Side-chain edits in a minibinder against a HicB family antitoxin

The target was the HicB family antitoxin of a toxin-antitoxin system from Bacillota.

Target sequence: MLSAYPACFIKEDTGYSVIFPDLNTATCGDDLEDAFSMAVDCLAGYLYSSNLEGENVPPASGLQDIDIQKIMDELEVTSNEAFVNIVTVDVAEYYSQR

Starting binder sequence: MKPREVIKAIIDLSEEAARQIDERPVSEADAILERFAEAALAVAKGQKDELIRQQALNLVRYLLFRLQFLIDKKRAAQ

The two are predicted to dock like this:
């Protein structure tokens, strides 16, 4: 079953910052492709560990509910390229298949 | 260090730990994980900005699970 959470992708000098507003966590990547890969890994890790520990996972916001400019302001970051996209992962498949 | 650089620093530490877990005998894996945890938590806890510090701490928590998963997988294959 796929899980889906919005993430903010913010281009910086040396890559992309990735922020999950609902999960209050972040990661980064050296370029856009790496940033998406890191985002999937971050989401999978959060959901996997939360499940193992019996923790409730915050519900995902809709894309329209994410104000990326407000998030950038709070983090004191500016960028020529910033967007919100949905990150999806099948957590069971991600960690149980090898 | 800029606030966003703390996230990258923690990622870089975890990538190095993962590389060491892959390359070294599994008997060293717990020590590698411990060194990552100590270094990464020091970086995260040193952040003055509350939002960045909490993001960094949450990141360290999940990277610890990710690294432990790699260790467990390696042990199962041995």
């Amino acid at each position: 079953m796929l899980s889906a959470y919005p993430a903010c992708f913010i281009k910086e000098d040396t890559g992309y910052s990735v922020i999950f507003p609902d999960l209050n966590t972040a990661t980064c990547g050296d370029d856009l492709e790496d940033a998406f890969s890191m985002a999937v890994d971050c989401l999978a890790g959060y959901l996997y560990s939360s499940n193992l520990e019996g923790e409730n996972v915050p519900p995902a916001s809709g894309l329209q509910d994410i104000d990326i400019q407000k998030i950038m302001d709070e983090l004191e970051v500016t960028s020529n390229e910033a967007f919100v996209n949905i990150v999806t992962v099948d957590v069971a498949e991600y960690y149980s298949q090898r | 260090m800029k606030p966003r650089e703390v996230i990258k620093a923690i990622i870089d530490l975890s990538e190095e730990a993962a590389r060491q877990i892959d390359e070294r005998p599994v008997s060293e894996a717990d020590a590698i994980l411990e060194r990552f945890a100590e270094a990464a938590l020091a970086v995260a806890k040193g952040q003055k900005d509350e939002l960045i510090r909490q993001q960094a701490l949450n990141l360290v928590r999940y990277l610890l699970f990710r690294l432990q998963f790699l260790i467990d997988k390696k042990r199962a294959a041995q």

All structures and binding effects described here were computed, and none was measured.

The first mutant carried the binder edit Arg4Ser, in helix 1, where the arginine had rested against the target's Glu12. Predicted affinity decreased, and the starting design remained the running best. The model could not place the mutant reliably, but serine may have been too short to reach the glutamate, and it offered no opposite charge.

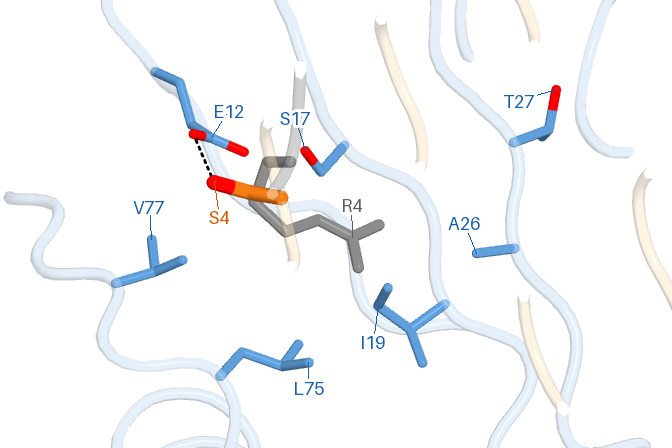
Arg4Ser near target Glu12 and Ser17, with the old side chain in gray, the new one in orange and target residues in blue. Here and below, any dashes link polar atoms that lie close in one sampled model; the text counts only contacts that most of the models share.

Phe65Leu, in binder helix 3, replaced a ring that lay against the target's Ser49. By the model, this mutant was less likely to bind. Its position on the target was uncertain, so a preference for a flat ring over a branched chain could only be inferred.

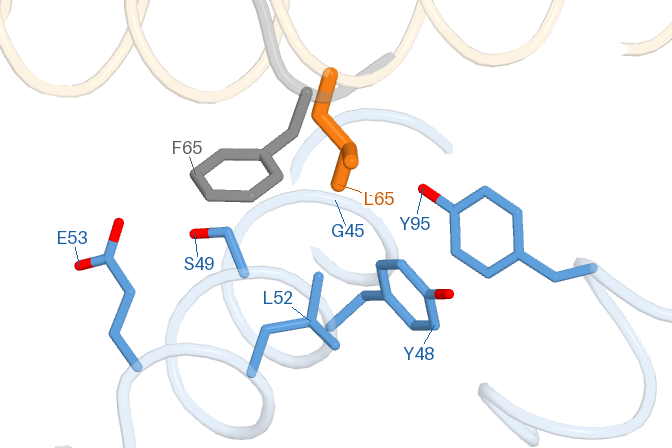
Phe65Leu beside target Tyr48, Ser49 and Leu52.

Tyr62Gly removed a helix 3 side chain that covered Gly45 and Tyr46 on a target helix. The result was expected to be a weaker binder. No dependable complex emerged. Glycine leaves no side chain to pack, and its flexibility may also have loosened the binder's helix.

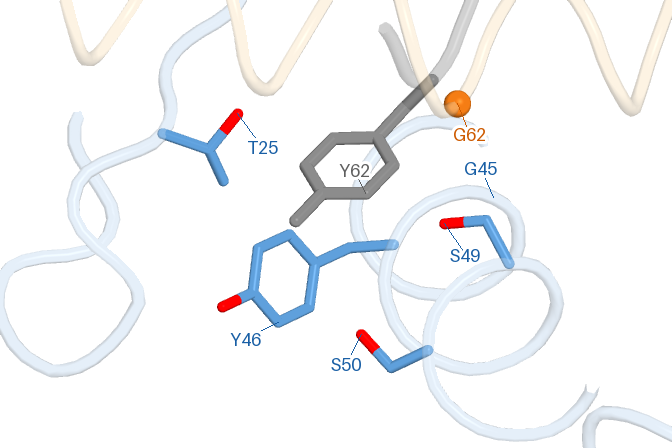
Tyr62Gly opposite target Gly45 and Tyr46.

Gln55His changed a helix 3 residue that lay along the target strand at Asn24, Thr25 and Ala26. Predicted affinity decreased sharply. The new contacts could not be read with confidence, though a rigid ring plausibly fitted poorly where a flexible chain had been.

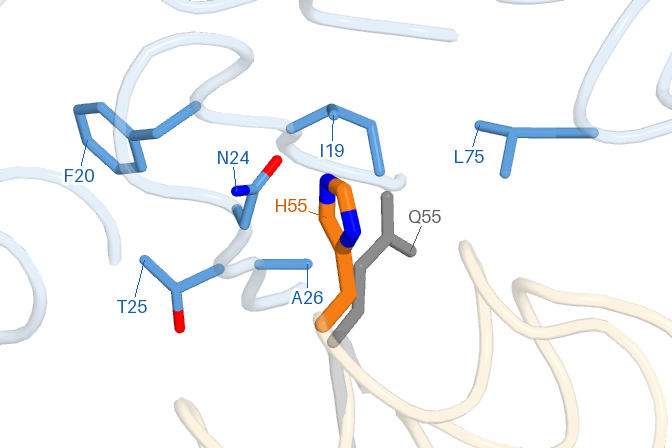
Gln55His alongside target Asn24, Thr25 and Ala26.

Asn58Gln lengthened a helix 3 side chain that hydrogen-bonded to the backbone of target Asn24 and touched Thr25. The model rated this mutant far less likely to bind and gave it no settled placement. Since the amide was retained, the extra methylene probably spoiled the geometry of that hydrogen bond.

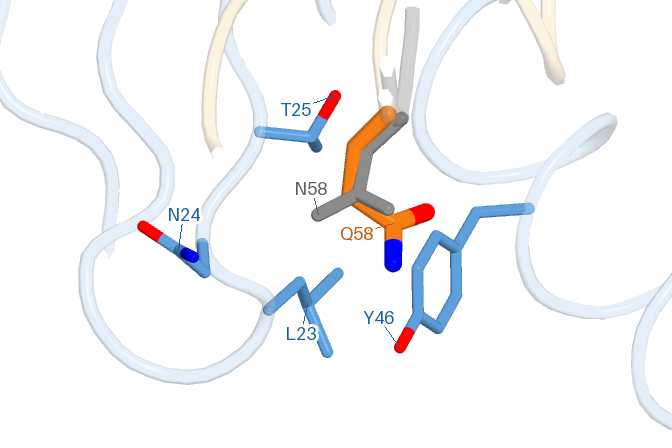
Asn58Gln near target Asn24 and Thr25.

Tyr62Phe took only the hydroxyl from the binder ring lying over target Gly45 and Tyr46. Predicted affinity decreased, leaving the start as the running best. There was no trustworthy structure to inspect, but the comparison suggested that a purely hydrophobic ring suited this position less well.

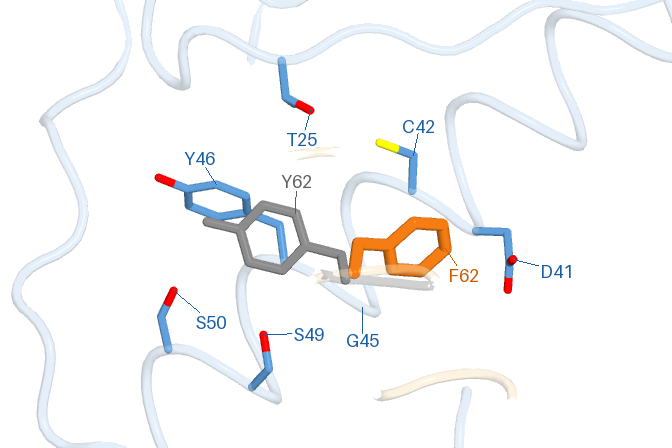
Tyr62Phe facing target Gly45, Tyr46 and Ser49.

Tyr62Ser put a short hydroxyl-bearing side chain in place of the same ring over target Gly45 and Tyr46. This mutant was expected to be a much stronger binder and became the running best. The serine touched only Gly45. A small residue may let the helices sit closer, and binder Phe65 now reached target Tyr48, Leu52 and Glu53 as well as Ser49. Given the glycine and phenylalanine results, serine probably combined small size with useful polarity and a less flexible backbone than glycine.

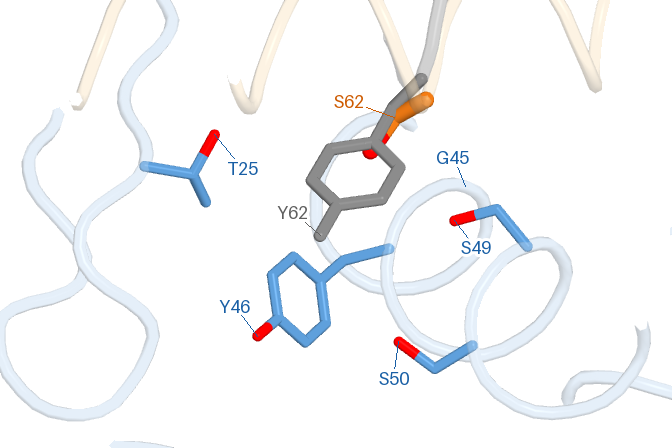
Tyr62Ser facing target Gly45 and Tyr46.

With Ser62 carried forward, Arg4Glu reversed the charge of a binder residue that now touched target Glu12 and Cys28 and hydrogen-bonded to Thr14. A large decrease in predicted affinity followed, and no reliable bound arrangement was found. Repulsion from Glu12 was a likely cause, and both edits at this position pointed to a need for arginine's reach or charge.

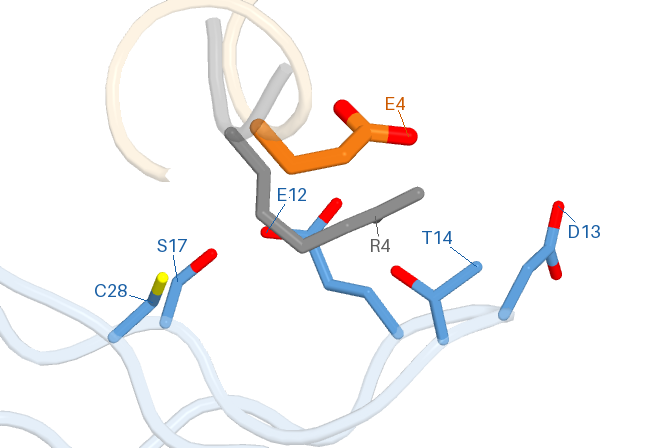
Arg4Glu among target Glu12, Asp13, Thr14 and Cys28.

Phe65Leu was then tried in the Ser62 background, where the ring spanned target Tyr48, Ser49, Leu52 and Glu53. The mutant was far less likely to bind, by the model. Leucine reached only Ser49, and binder Arg66 and Phe69 lost their packing on target Tyr95 and Tyr48, respectively. A new hydrogen bond from binder Lys73 to the backbone of target Arg98 apparently could not replace the ring's broad coverage.

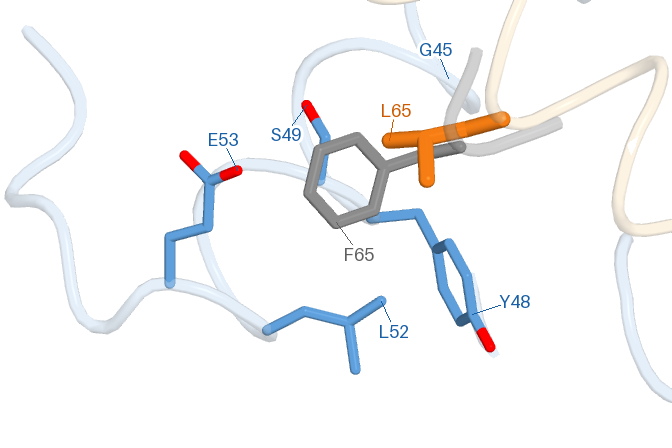
Phe65Leu with target Tyr48, Ser49, Leu52 and Glu53.

Leu51Tyr enlarged a helix 3 residue that leaned on the target's Leu75. A weaker binder was expected. Tyrosine touched target Glu74 as well as Leu75, and binder Pro3 also met Leu75. However, the backbone hydrogen bond between binder Leu59 and target Thr25 disappeared, as did the packing of binder Arg66 on target Tyr95. The bulkier ring may have shifted the helix.

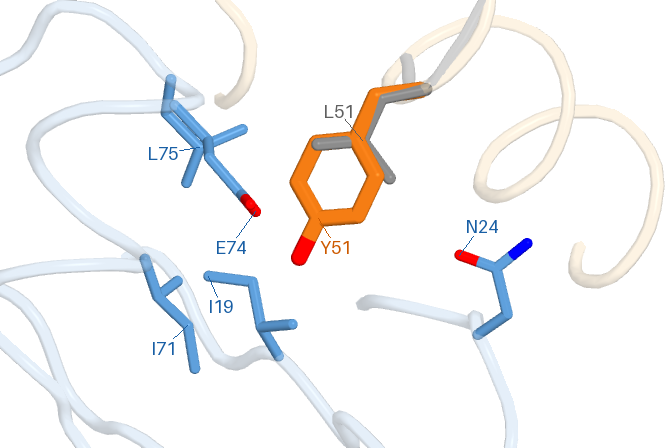
Leu51Tyr next to target Glu74 and Leu75.

Phe69Arg put a charge into helix 3 where a ring had sat against target Tyr48 and Tyr95. Predicted affinity decreased greatly. Arginine kept both neighbors and hydrogen-bonded to the Tyr95 backbone, and binder Arg61, Ser62 and Lys73 gained hydrogen bonds too. Yet the same Leu59 and Arg66 contacts were lost as with Leu51Tyr. The tyrosines probably preferred an aromatic partner, whatever hydrogen bonds were added.

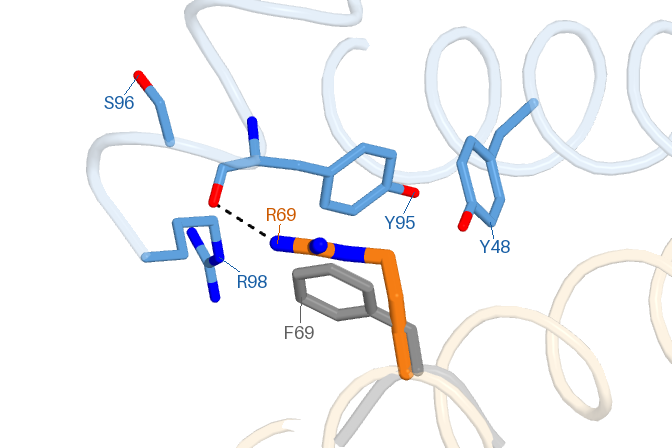
Phe69Arg beside target Tyr48 and Tyr95.

Gln55Val shortened the binder side chain running along target Asn24, Thr25 and Ala26. By the model, binding became much less likely. Valine touched the same residues, but despite small gains elsewhere, binder Ser62, Phe65 and Arg66 lost contact with target Gly45, Tyr48 and Tyr95, respectively. Valine branches close to the backbone and suits helices poorly, so it may have disturbed how helix 3 was seated.

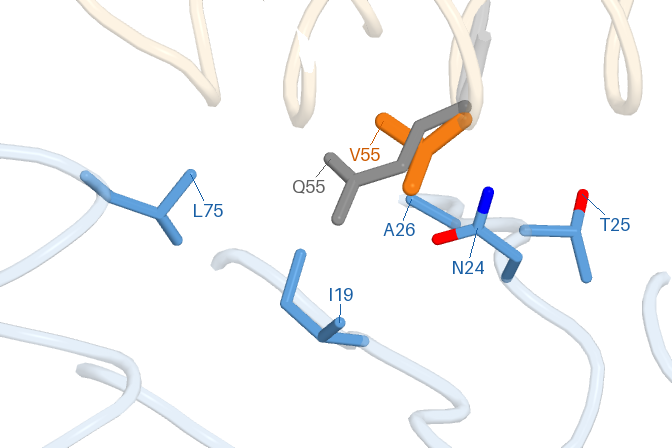
Gln55Val alongside target Asn24, Thr25 and Ala26.

Ile7Phe changed a helix 1 residue resting on target strand residues Ala26, Thr27 and Cys28. Predicted affinity increased, and the edit joined Ser62 in the running best. Phenylalanine kept those contacts and extended to target Ile19, probably burying more nonpolar surface. Nearby, binder Pro3 met target Glu12, while binder Arg4 traded its hydrogen bond to target Thr14 for a backbone bond to Glu12 and packing on Tyr16.

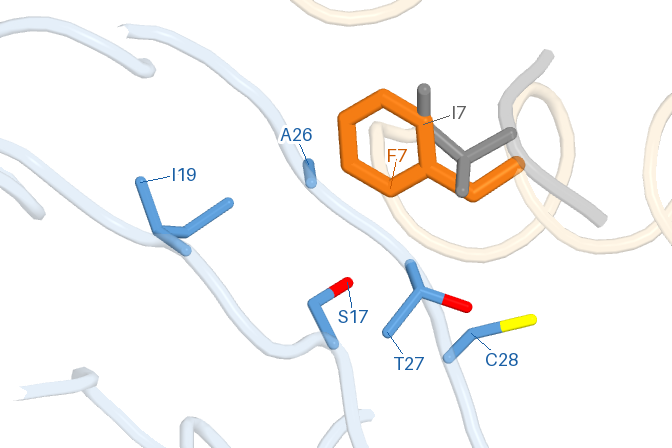
Ile7Phe over target Ile19, Ala26, Thr27 and Cys28.

Phe65His exchanged the binder ring against target Tyr48, Ser49, Leu52 and Glu53 for a smaller, polar one. The model judged this mutant far more likely to bind, making it the running best. Histidine kept all that packing and added hydrogen bonds to Ser49 and Glu53. It seemed to match both the shape and the polarity of this patch.

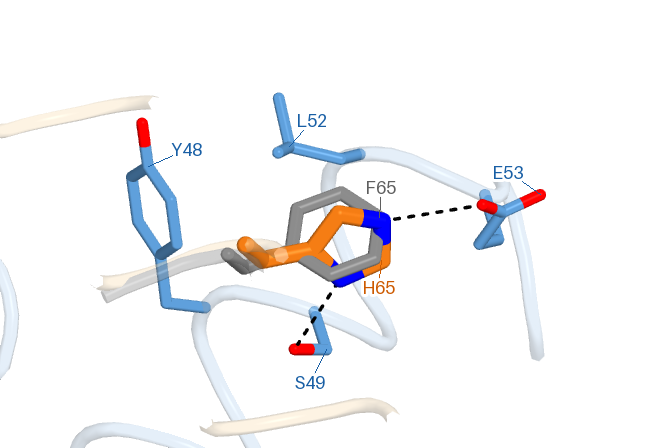
Phe65His against target Tyr48, Ser49, Leu52 and Glu53.

In the binder carrying Phe7, Ser62 and His65, Phe69Asp replaced the ring touching target Tyr48 and Tyr95. The mutant was expected to be a weaker binder. Aspartate touched and hydrogen-bonded to Tyr48 but no longer reached Tyr95, and binder His65 lost its contact with Tyr48. Binder Arg66 gained a salt bridge to target Asp41 and a hydrogen bond to Tyr95. As with Phe69Arg, polar gains apparently did not repay the loss of the ring.

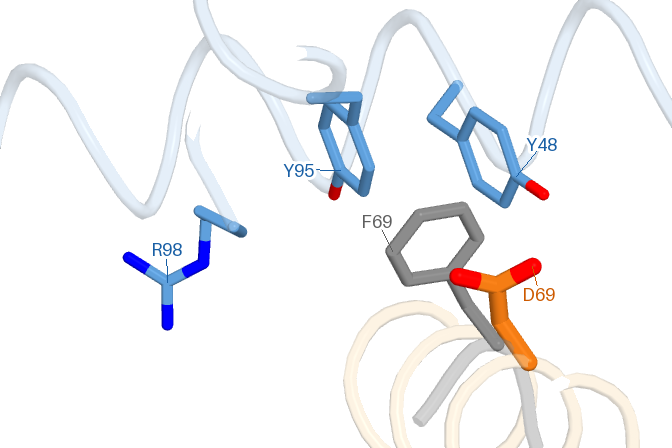
Phe69Asp near target Tyr48, Tyr95 and Arg98.

Gln55Met removed the amide from a binder residue that now touched target Ile19, Asn24 and Thr25. Predicted affinity stayed about the same, and the running best kept glutamine. Methionine held those contacts and added target Ala26, while binder Pro3 reached target Val77. Set beside histidine and valine, this suggested that a long, flexible chain mattered more than the amide.

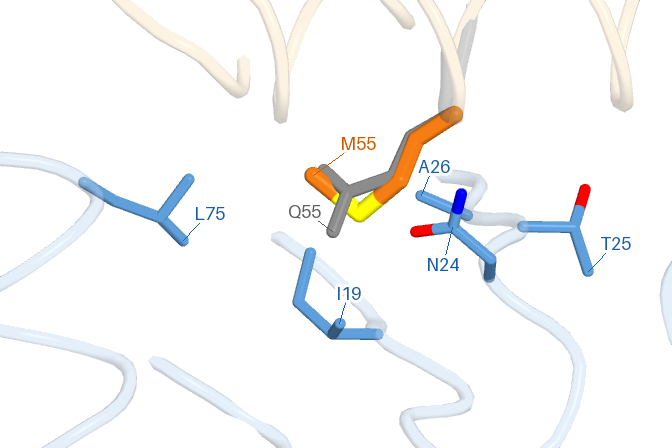
Gln55Met with target Ile19, Asn24, Thr25 and Ala26.

His65Ser removed the binder ring that covered target Tyr48, Ser49, Leu52 and Glu53 and hydrogen-bonded to Ser49 and Glu53. Binding was less likely, by the model. Serine touched only Ser49 and made neither bond. It was probably too short, and gains elsewhere, including a salt bridge from binder Arg61 to target Glu53, did not compensate.

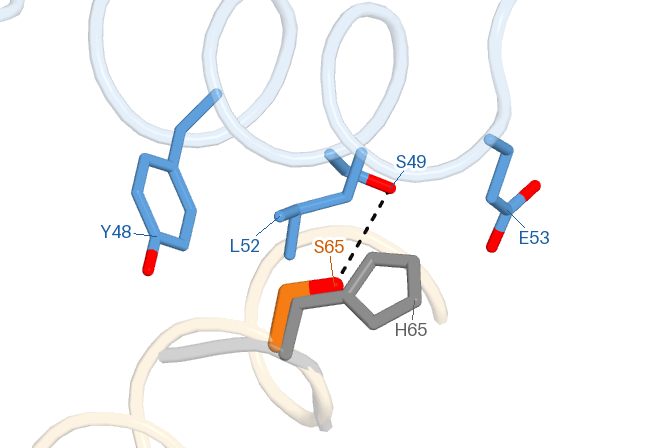
His65Ser opposite target Ser49 and Glu53.

His65Gln put a flexible amide in place of the same ring, with its packing and its hydrogen bonds to target Ser49 and Glu53. Predicted affinity decreased steeply, so histidine stayed. Glutamine also touched only Ser49, suggesting that polar groups here needed a rigid ring to position them. The contacts did not explain why it fared worse than serine.

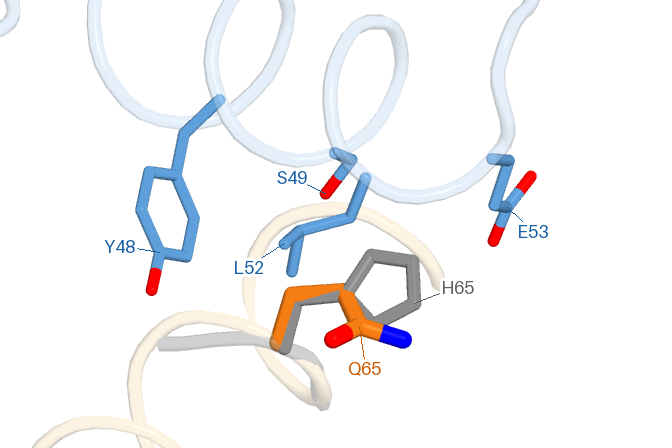
His65Gln opposite target Ser49, Leu52 and Glu53.

Lys73Glu reversed a charge near the end of helix 3, where lysine touched target Arg98 and hydrogen-bonded to its backbone. The mutant was expected to bind about as strongly, and the edit was not kept. Glutamate made no lasting contact with the target, implying that the lysine's contacts at this edge contributed little.

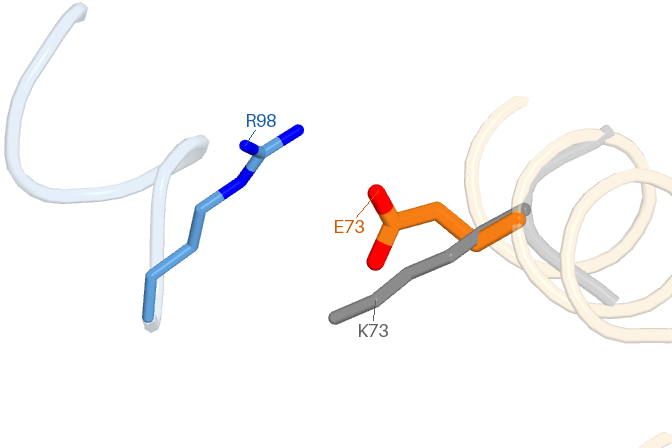
Lys73Glu near target Arg98.

The best design overall combined Ile7Phe, Tyr62Ser and Phe65His, and it was expected to be a far stronger binder than the start.

Final binder sequence: MKPREVFKAIIDLSEEAARQIDERPVSEADAILERFAEAALAVAKGQKDELIRQQALNLVRSLLHRLQFLIDKKRAAQ

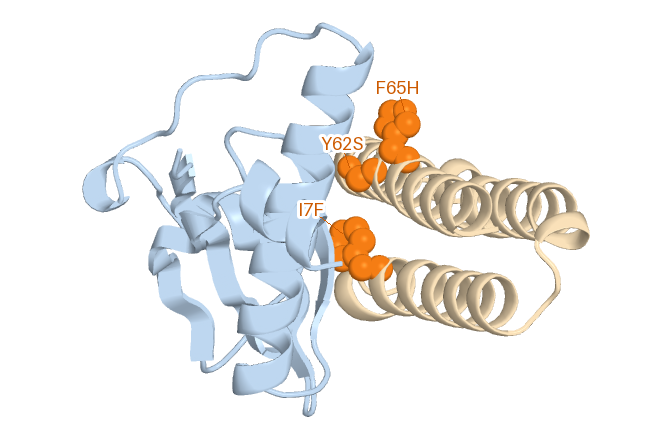
The whole final complex, with the target in pale blue, the binder in pale orange and the side chains of binder Phe7, Ser62 and His65 as orange spheres.

Against the target's helices, the predictions favored a small polar serine at binder position 62, facing target Gly45, and a histidine at 65 that could both pack and hydrogen-bond to target Ser49 and Glu53. They also favored an aromatic ring at 69 against target Tyr48 and Tyr95, and leucine over tyrosine at 51. Against the target's strands, they favored arginine at binder position 4 near target Glu12, phenylalanine at 7 reaching target Ile19, a flexible glutamine or methionine at 55, and asparagine at 58 for its bond to the backbone of target Asn24. Binder position 73 tolerated a charge reversal.

The predictions argued against serine or glutamate at binder position 4, histidine or valine at 55, a longer amide at 58, glycine or a large ring at 62, loss of the ring at 65, and a charged residue at 69. Added hydrogen bonds tended to accompany higher predicted affinity only when the edited side chain also kept its fit against the target.